The target was an agglutinin domain-containing protein from Pseudidiomarina aestuarii.

Target sequence: MEFLPKTIAYEGKTYSIHHLHPTNWVLKLSCGKEIKAFIQFRSHCYTDSKPPASREALLLYDLDGNARYFCTKRYRLSRRLKSWFLNWSGEICFLSPTERGHQHWIVVESDEGEQVKVVFKITPNIKDDEGVMIVVKTVHAYEWTKPPIYPDDDHLPFSVLVKGTAERQKPVPRKNRGGV

Starting nanobody, numbered sequentially along the chain: QVQLQESGGGLVQAGGSLRLSCAASGHTFIISTMGWFRQAPGKEREFVGAIRWSGGSASYADSVKDRFTISRDNAKNTVYLEMNNLKPEDTAVYYCAAKLVPGKFVDEPERYDYWGQGTQVTVSS

Co-folded model of the target and the binder:
């Protein structure tokens, strides 16, 4: 668990980090079932590995001791995370291309029209036999050069992922390669 | 890769009705929103309406609201545009399109990733 500050002072303004402190959500699945989710956030939801080009650089350190910099764009996007996840029940989430298989990502359009990637992990909640634990690792926007969602990526509906995780079942992707 | 094929276009008298179909094939699971657009000769492509693929609400351009209805049949991977009380100004090539990223900007053609070839609708006076 990463312990996040209550506020960040930057460029004469105070930014509340309260929305990124550990919390509980109720995920309403498309089948009508409700799943309790214990939510944790990583500091990458409001920091970037690169300093800003023409603004004050505010140095911060992540859980692993890596240098990070406060990012106002990521901070703004991070305020939408709850609404995005609560409305994701019928939408697709993707598996990371890495070897671990427990990291997932979703893509959503911000209110400003940006293409936004959210990376998270989901596991059974040891303290709640019917619940899940979600760690939101990062949120960032990237350029519209081509769709970030390709048929070759492993994927499954978010509702299936949440339900299977709560029931301690391995997620079964609808497709783990592109359907040629 | 998603393929879209419109059908159901044709000639109809003013005041009449017509139903267009858009059959989706390929990796249809990646679709977030299906949109209908139209283009009359010499004009820019115009938003008609859109519906969420996974279910629920449709939205419409003001010019067709209350006359057009969008519906879907997920078992057939097909979206329908039911057009009622047709007017000569509805004459256009009608296109369906698939948007992959969920979001509110459903009326902007550049946000749609896959397009059908279009079907002609002609409304005679």

All structures and binding outcomes here were computed, and none was measured.

Following F105V and D113K, both in CDR3, the complex showed greatly impaired predicted binding. In the parent, F105 had lain against target E109, D111 and G113 and hydrogen-bonded to E109 through its backbone, while D113 had rested on target P147. The mutant could not be placed reliably on the target. Valine may have been too small to replace the ring, but the charge reversal could also have contributed.

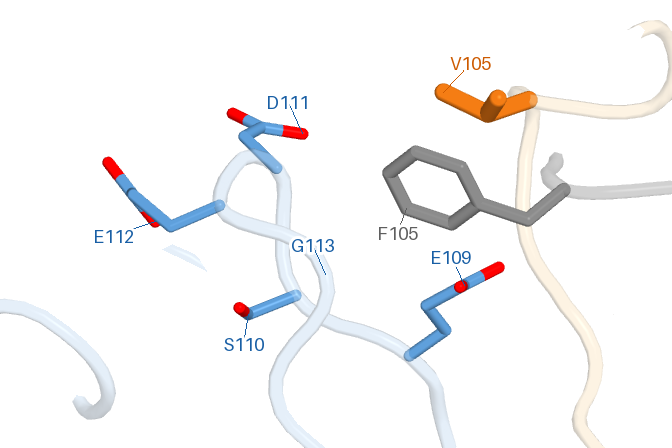
F105V beside target E109, D111 and G113, with the old side chain in gray, the new one in orange and target residues in blue. Each close-up shows one of several predicted models, with close polar atoms joined by dashes; only those that persist from model to model count as bonds in the text.

For F29V, S54G and K104R, the computed binding was much weaker. F29 in CDR1 had leaned on target H155, and S54 in CDR2 had grazed target G90 and E91. K104 in CDR3 had touched target D111 and made a backbone hydrogen bond to target E109. With no dependable model of the new complex, the loss could not be traced to one mutation.

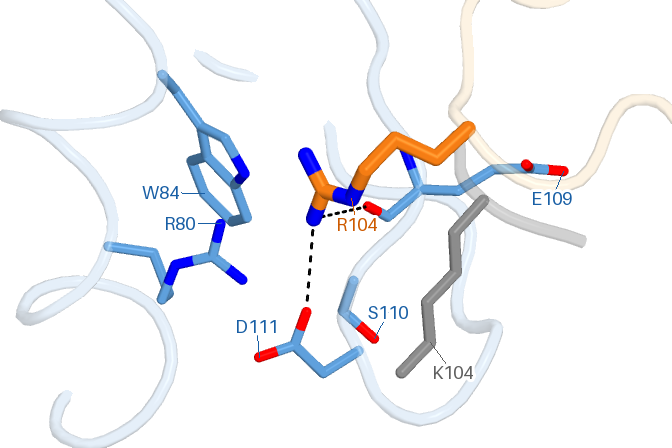
K104R with target R80, W84, E109 and D111.

Bearing F29S and S54R, the binder was predicted to bind more strongly. S29 replaced aromatic packing on target H155 with a hydrogen bond. R54, reaching much farther than serine, formed a salt bridge with target E91 and a hydrogen bond to the backbone of target G90. Either set of polar contacts could have explained the gain. This mutant became the parent.

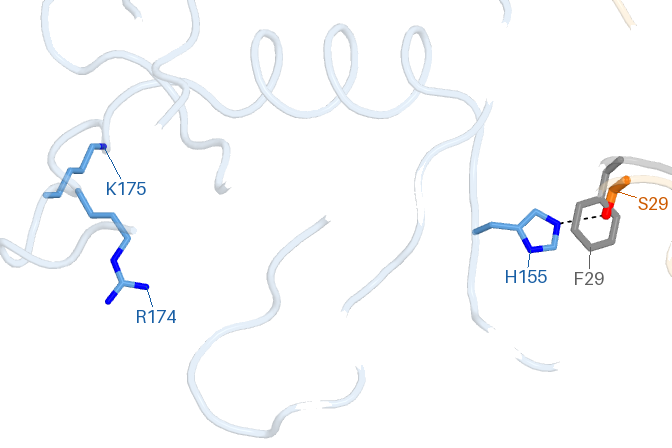
F29S with target H155, R174 and K175.

Owing to S29N, I30V and F105L, the modelled complex weakened sharply. N29 kept the hydrogen bond to target H155, but V30 in CDR1 touched target I92 and Y150 where isoleucine had touched I149 and H155. L105 held on to target E109 while losing D111, E112 and G113, suggesting that leucine covered this turn less well than a flat ring. Binder K104 and R111 each lost a contact with E109 too. The parent was retained.

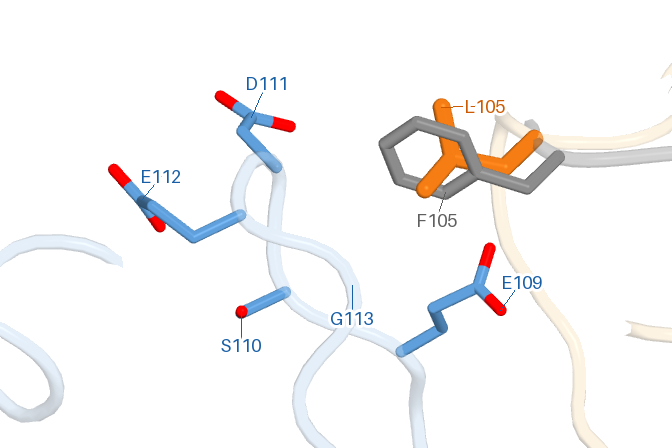
F105L with the target segment from E109 to G113.

With R54K and the CDR3 mutation L100E, the complex was expected to form far less readily, and no trustworthy binding geometry emerged. Lysine kept the charge that had paired with target E91, but lacked arginine's broad array of hydrogen-bond donors. L100 had only brushed target I149, and glutamate may have been unwelcome near that nonpolar side chain. Neither explanation was tested separately.

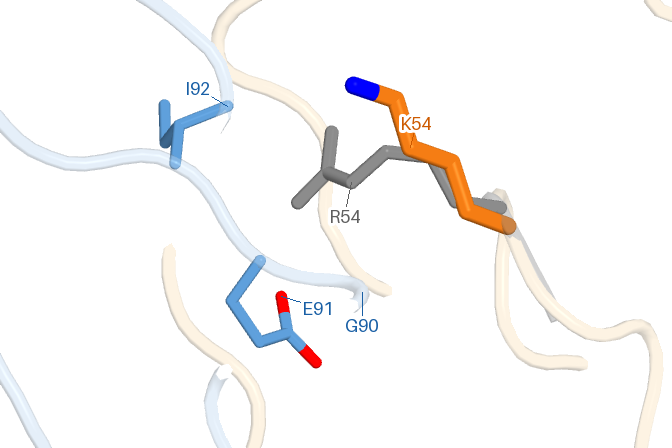
R54K near target G90, E91 and I92, with the mutant laid onto the parent's pose.

In the mutant carrying R54W and P102S, predicted binding was greatly diminished. Tryptophan could not supply the salt bridge to target E91. In CDR3, P102 had nestled against target W88 and E91 and shared a main-chain hydrogen bond with target E109. Serine may have loosened that loop, although the mutant's placement was too uncertain to show this.

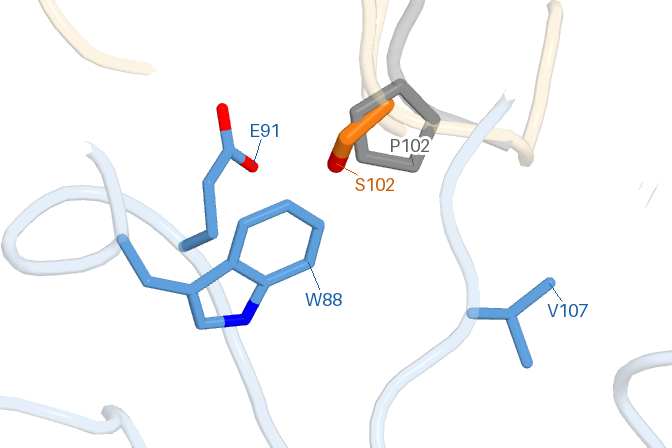
P102S near target W88, E91 and V107, with the mutant superimposed on the parent's pose.

Following R54I, G55V and P102F, the complex showed essentially unchanged predicted binding. I54 traded arginine's polar bonds for packing against target G90 and E91, and V55 added a contact with G90. F102 kept the main-chain bond to target E109 and touched target N87 instead of W88. Binder S32 and R52 gained hydrogen bonds to target E91 and the N87 backbone, respectively, while binder K104 and F105 lost theirs to E109. Gains and losses apparently balanced, and the parent was kept.

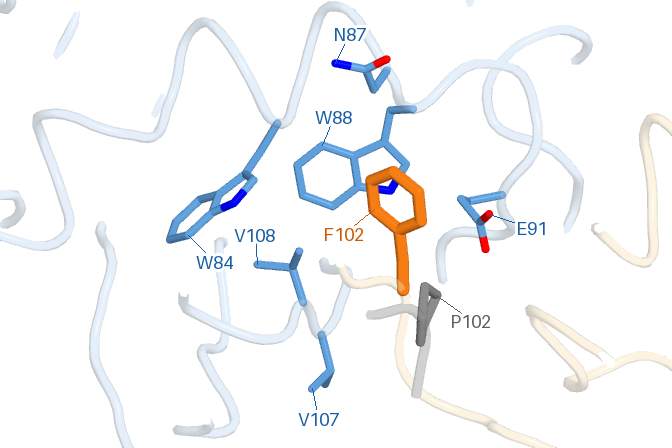
P102F with target N87, W88, E91 and V107.

For R52K, R111H and Y114L, the computed binding was much weaker. K52 in CDR2 preserved a salt bridge with target E91, and L114 in CDR3 gave up only a glancing contact with target P151. The larger change came at CDR3 position 111, where arginine had formed a salt bridge with target E109, bonded to the backbone of G113 and touched W144. The shorter, mostly neutral histidine reached only E109, without a salt bridge. This was a plausible cause, although binder K104 also lost its backbone bond to E109.

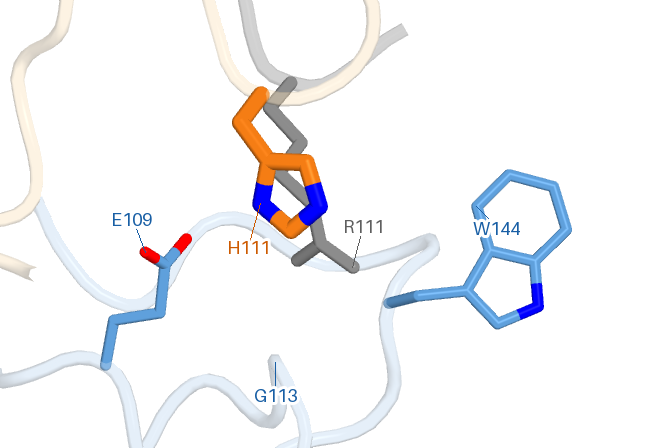
R111H with target E109, G113 and W144.

Bearing R52K, G55D and the CDR3 mutation E110Q, the binder was predicted to bind more strongly. None of the new residues made a lasting contact with the target, and position 52 lost its salt bridge to target E91. Elsewhere, binder R54 settled against target G90 and E91, binder V101 exchanged target E109 for P148, and binder K104 lost its backbone bond to E109. These contacts did not clearly explain the gain, which may have been indirect. The mutant became the parent.

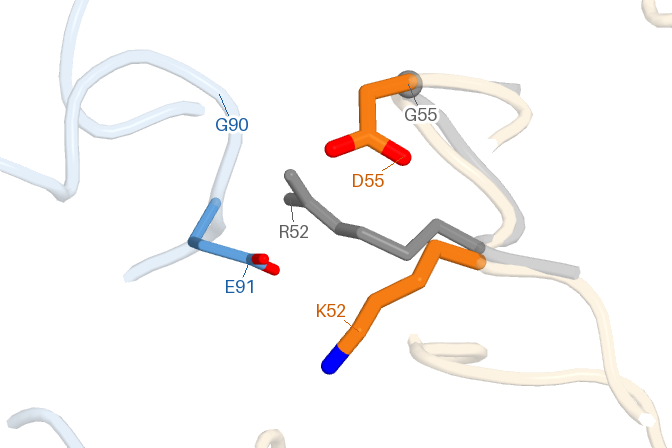
R52K and G55D with target G90 and E91.

Owing to H27Y, K99N and F105H, the modelled complex weakened greatly. In CDR1, H27 had rested on target P151, whereas Y27 touched and hydrogen-bonded to target H155. In CDR3, N99 lost lysine's salt bridge to target E109, and H105 merely skimmed target D111 where phenylalanine had covered the turn. Releasing E109 at two positions probably outweighed the new bond.

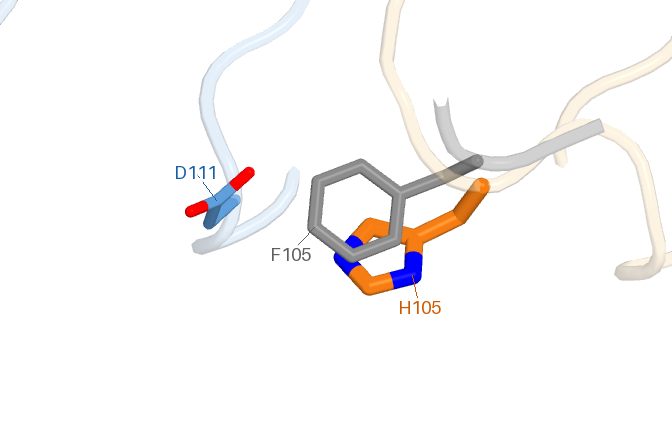
F105H near target D111, with the parent laid onto the mutant's pose.

With S29N, I30K and F105Y, the complex was expected to form far less readily. I30 had sat among target I92, P151 and H155, a largely nonpolar setting that probably suited lysine poorly. Tyrosine added a hydroxyl to the ring that had covered the target's acidic turn, and asparagine altered the hydrogen-bonding partner of H155. No reliable structure was obtained to distinguish these effects.

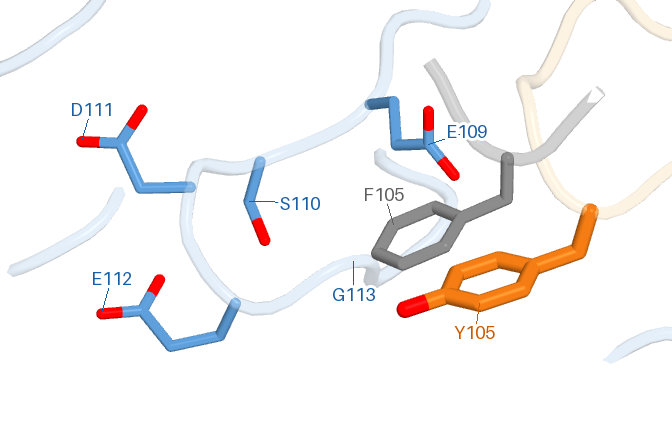
F105Y with target E109, D111, E112 and G113.

In the mutant carrying S29D and F105L, predicted binding was diminished. D29 still touched target H155 but made no hydrogen bond to it. L105 again kept target E109 and lost D111, E112 and G113. Binder K104 switched from packing against D111 to a salt bridge with it, and binder V101 regained contact with E109, but these changes apparently fell short of compensating.

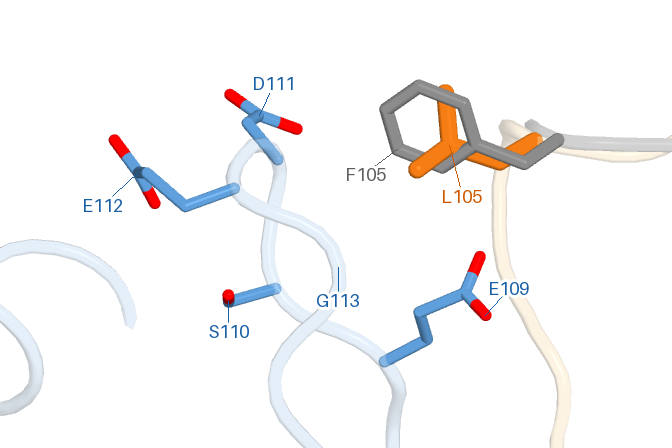
F105L beside target E109, D111, E112 and G113.

Following R54N and K99L, the complex showed severely impaired predicted binding. R54 had paired with target E91 and K99 with target E109, and neither neutral replacement could form a salt bridge. The mutant had no well-defined position on the target, consistent with a need for at least one of these charges in this parent.

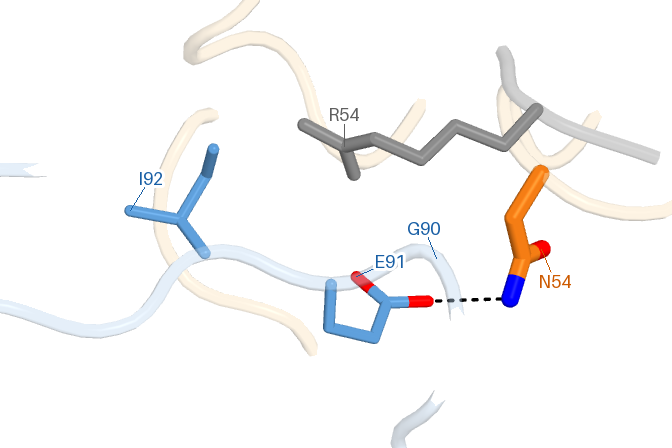
R54N with target G90, E91 and I92.

For I30V, R54Y and L100I, the computed binding was much weaker. The shorter V30 retained target I92 and H155 but lost P151. Y54 lay against target E91 without a salt bridge, and I100 lost leucine's contact with target I149. Binder F105, although unchanged, also let go of target E109. The damage was spread across all three CDRs, so no single mutation could be blamed.

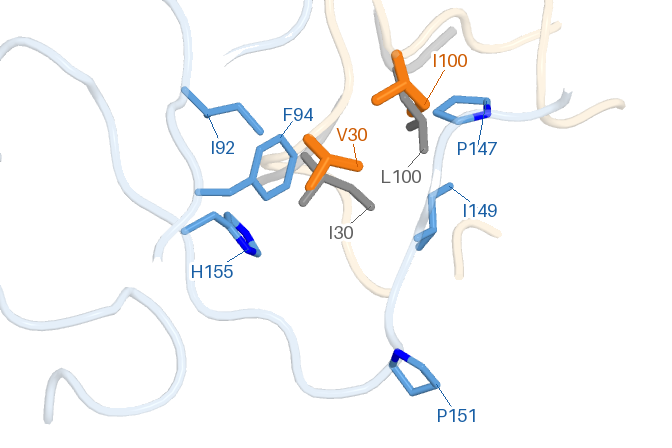
I30V and L100I with target I92, I149, P151 and H155.

Owing to S29F, R54S and D107G, the modelled complex weakened greatly. The first two mutations restored the starting residues, removing the hydrogen bond to target H155 and the salt bridge to target E91. Position 107 in CDR3 made no persistent contact before or after, though glycine may have made the loop more flexible. Binder I30 also lost target I92 and H155, and binder V101 lost target P148. The result agreed with the earlier gain from S29 and R54 together, and the parent was retained.

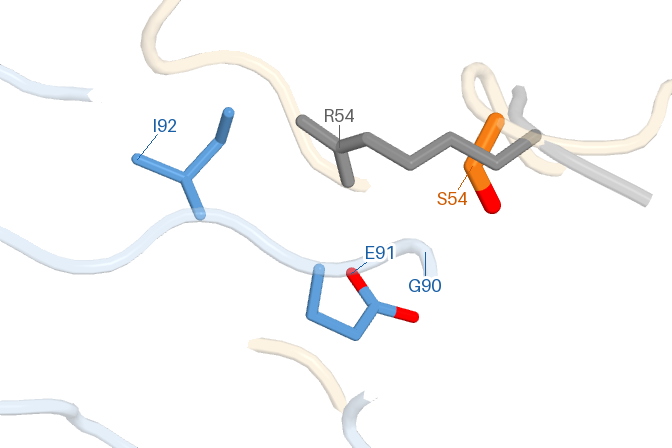
R54S with target G90, E91 and I92.

The best design carried F29S, R52K, S54R, G55D and E110Q. Its interface was modelled with confidence, and it was predicted to bind far better than the starting nanobody.

Final sequence: QVQLQESGGGLVQAGGSLRLSCAASGHTSIISTMGWFRQAPGKEREFVGAIKWRDGSASYADSVKDRFTISRDNAKNTVYLEMNNLKPEDTAVYYCAAKLVPGKFVDEPQRYDYWGQGTQVTVSS

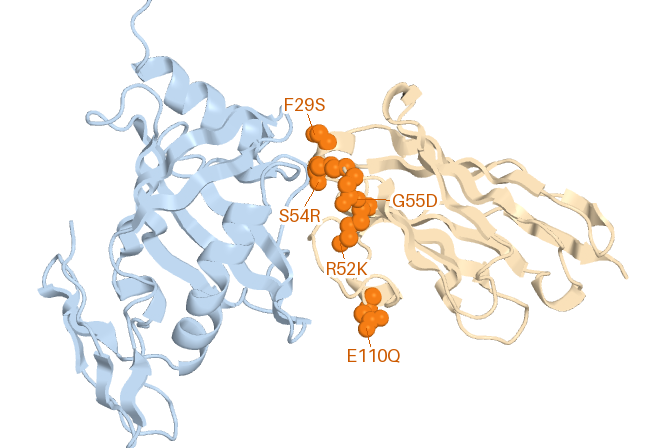
The whole final complex, with the target in pale blue, the binder in pale orange and the side chains that differ from the start as orange spheres.

The predictions favored a binder that met the target's two interface glutamates with positive side chains: K99 and R111 at target E109, and R54 at target E91. Isoleucine at position 54 was tolerated alongside G55V and P102F, so packing could apparently stand in for that salt bridge. In CDR3, the favored design had phenylalanine at 105 across the target turn from E109 to G113, a main-chain bond from position 102 to E109, and nonpolar L100 and V101 against target I149, V107, V108 and P148. In CDR1, it had a small hydrogen-bonding serine at 29 for target H155 and isoleucine at 30 for the patch around target I92 and P151.

The predictions disfavored replacing F105, even with another aromatic residue, removing the charge at 99 or 111, and shortening or charging I30. Because every mutant combined several mutations, these preferences remained inferences about the individual positions.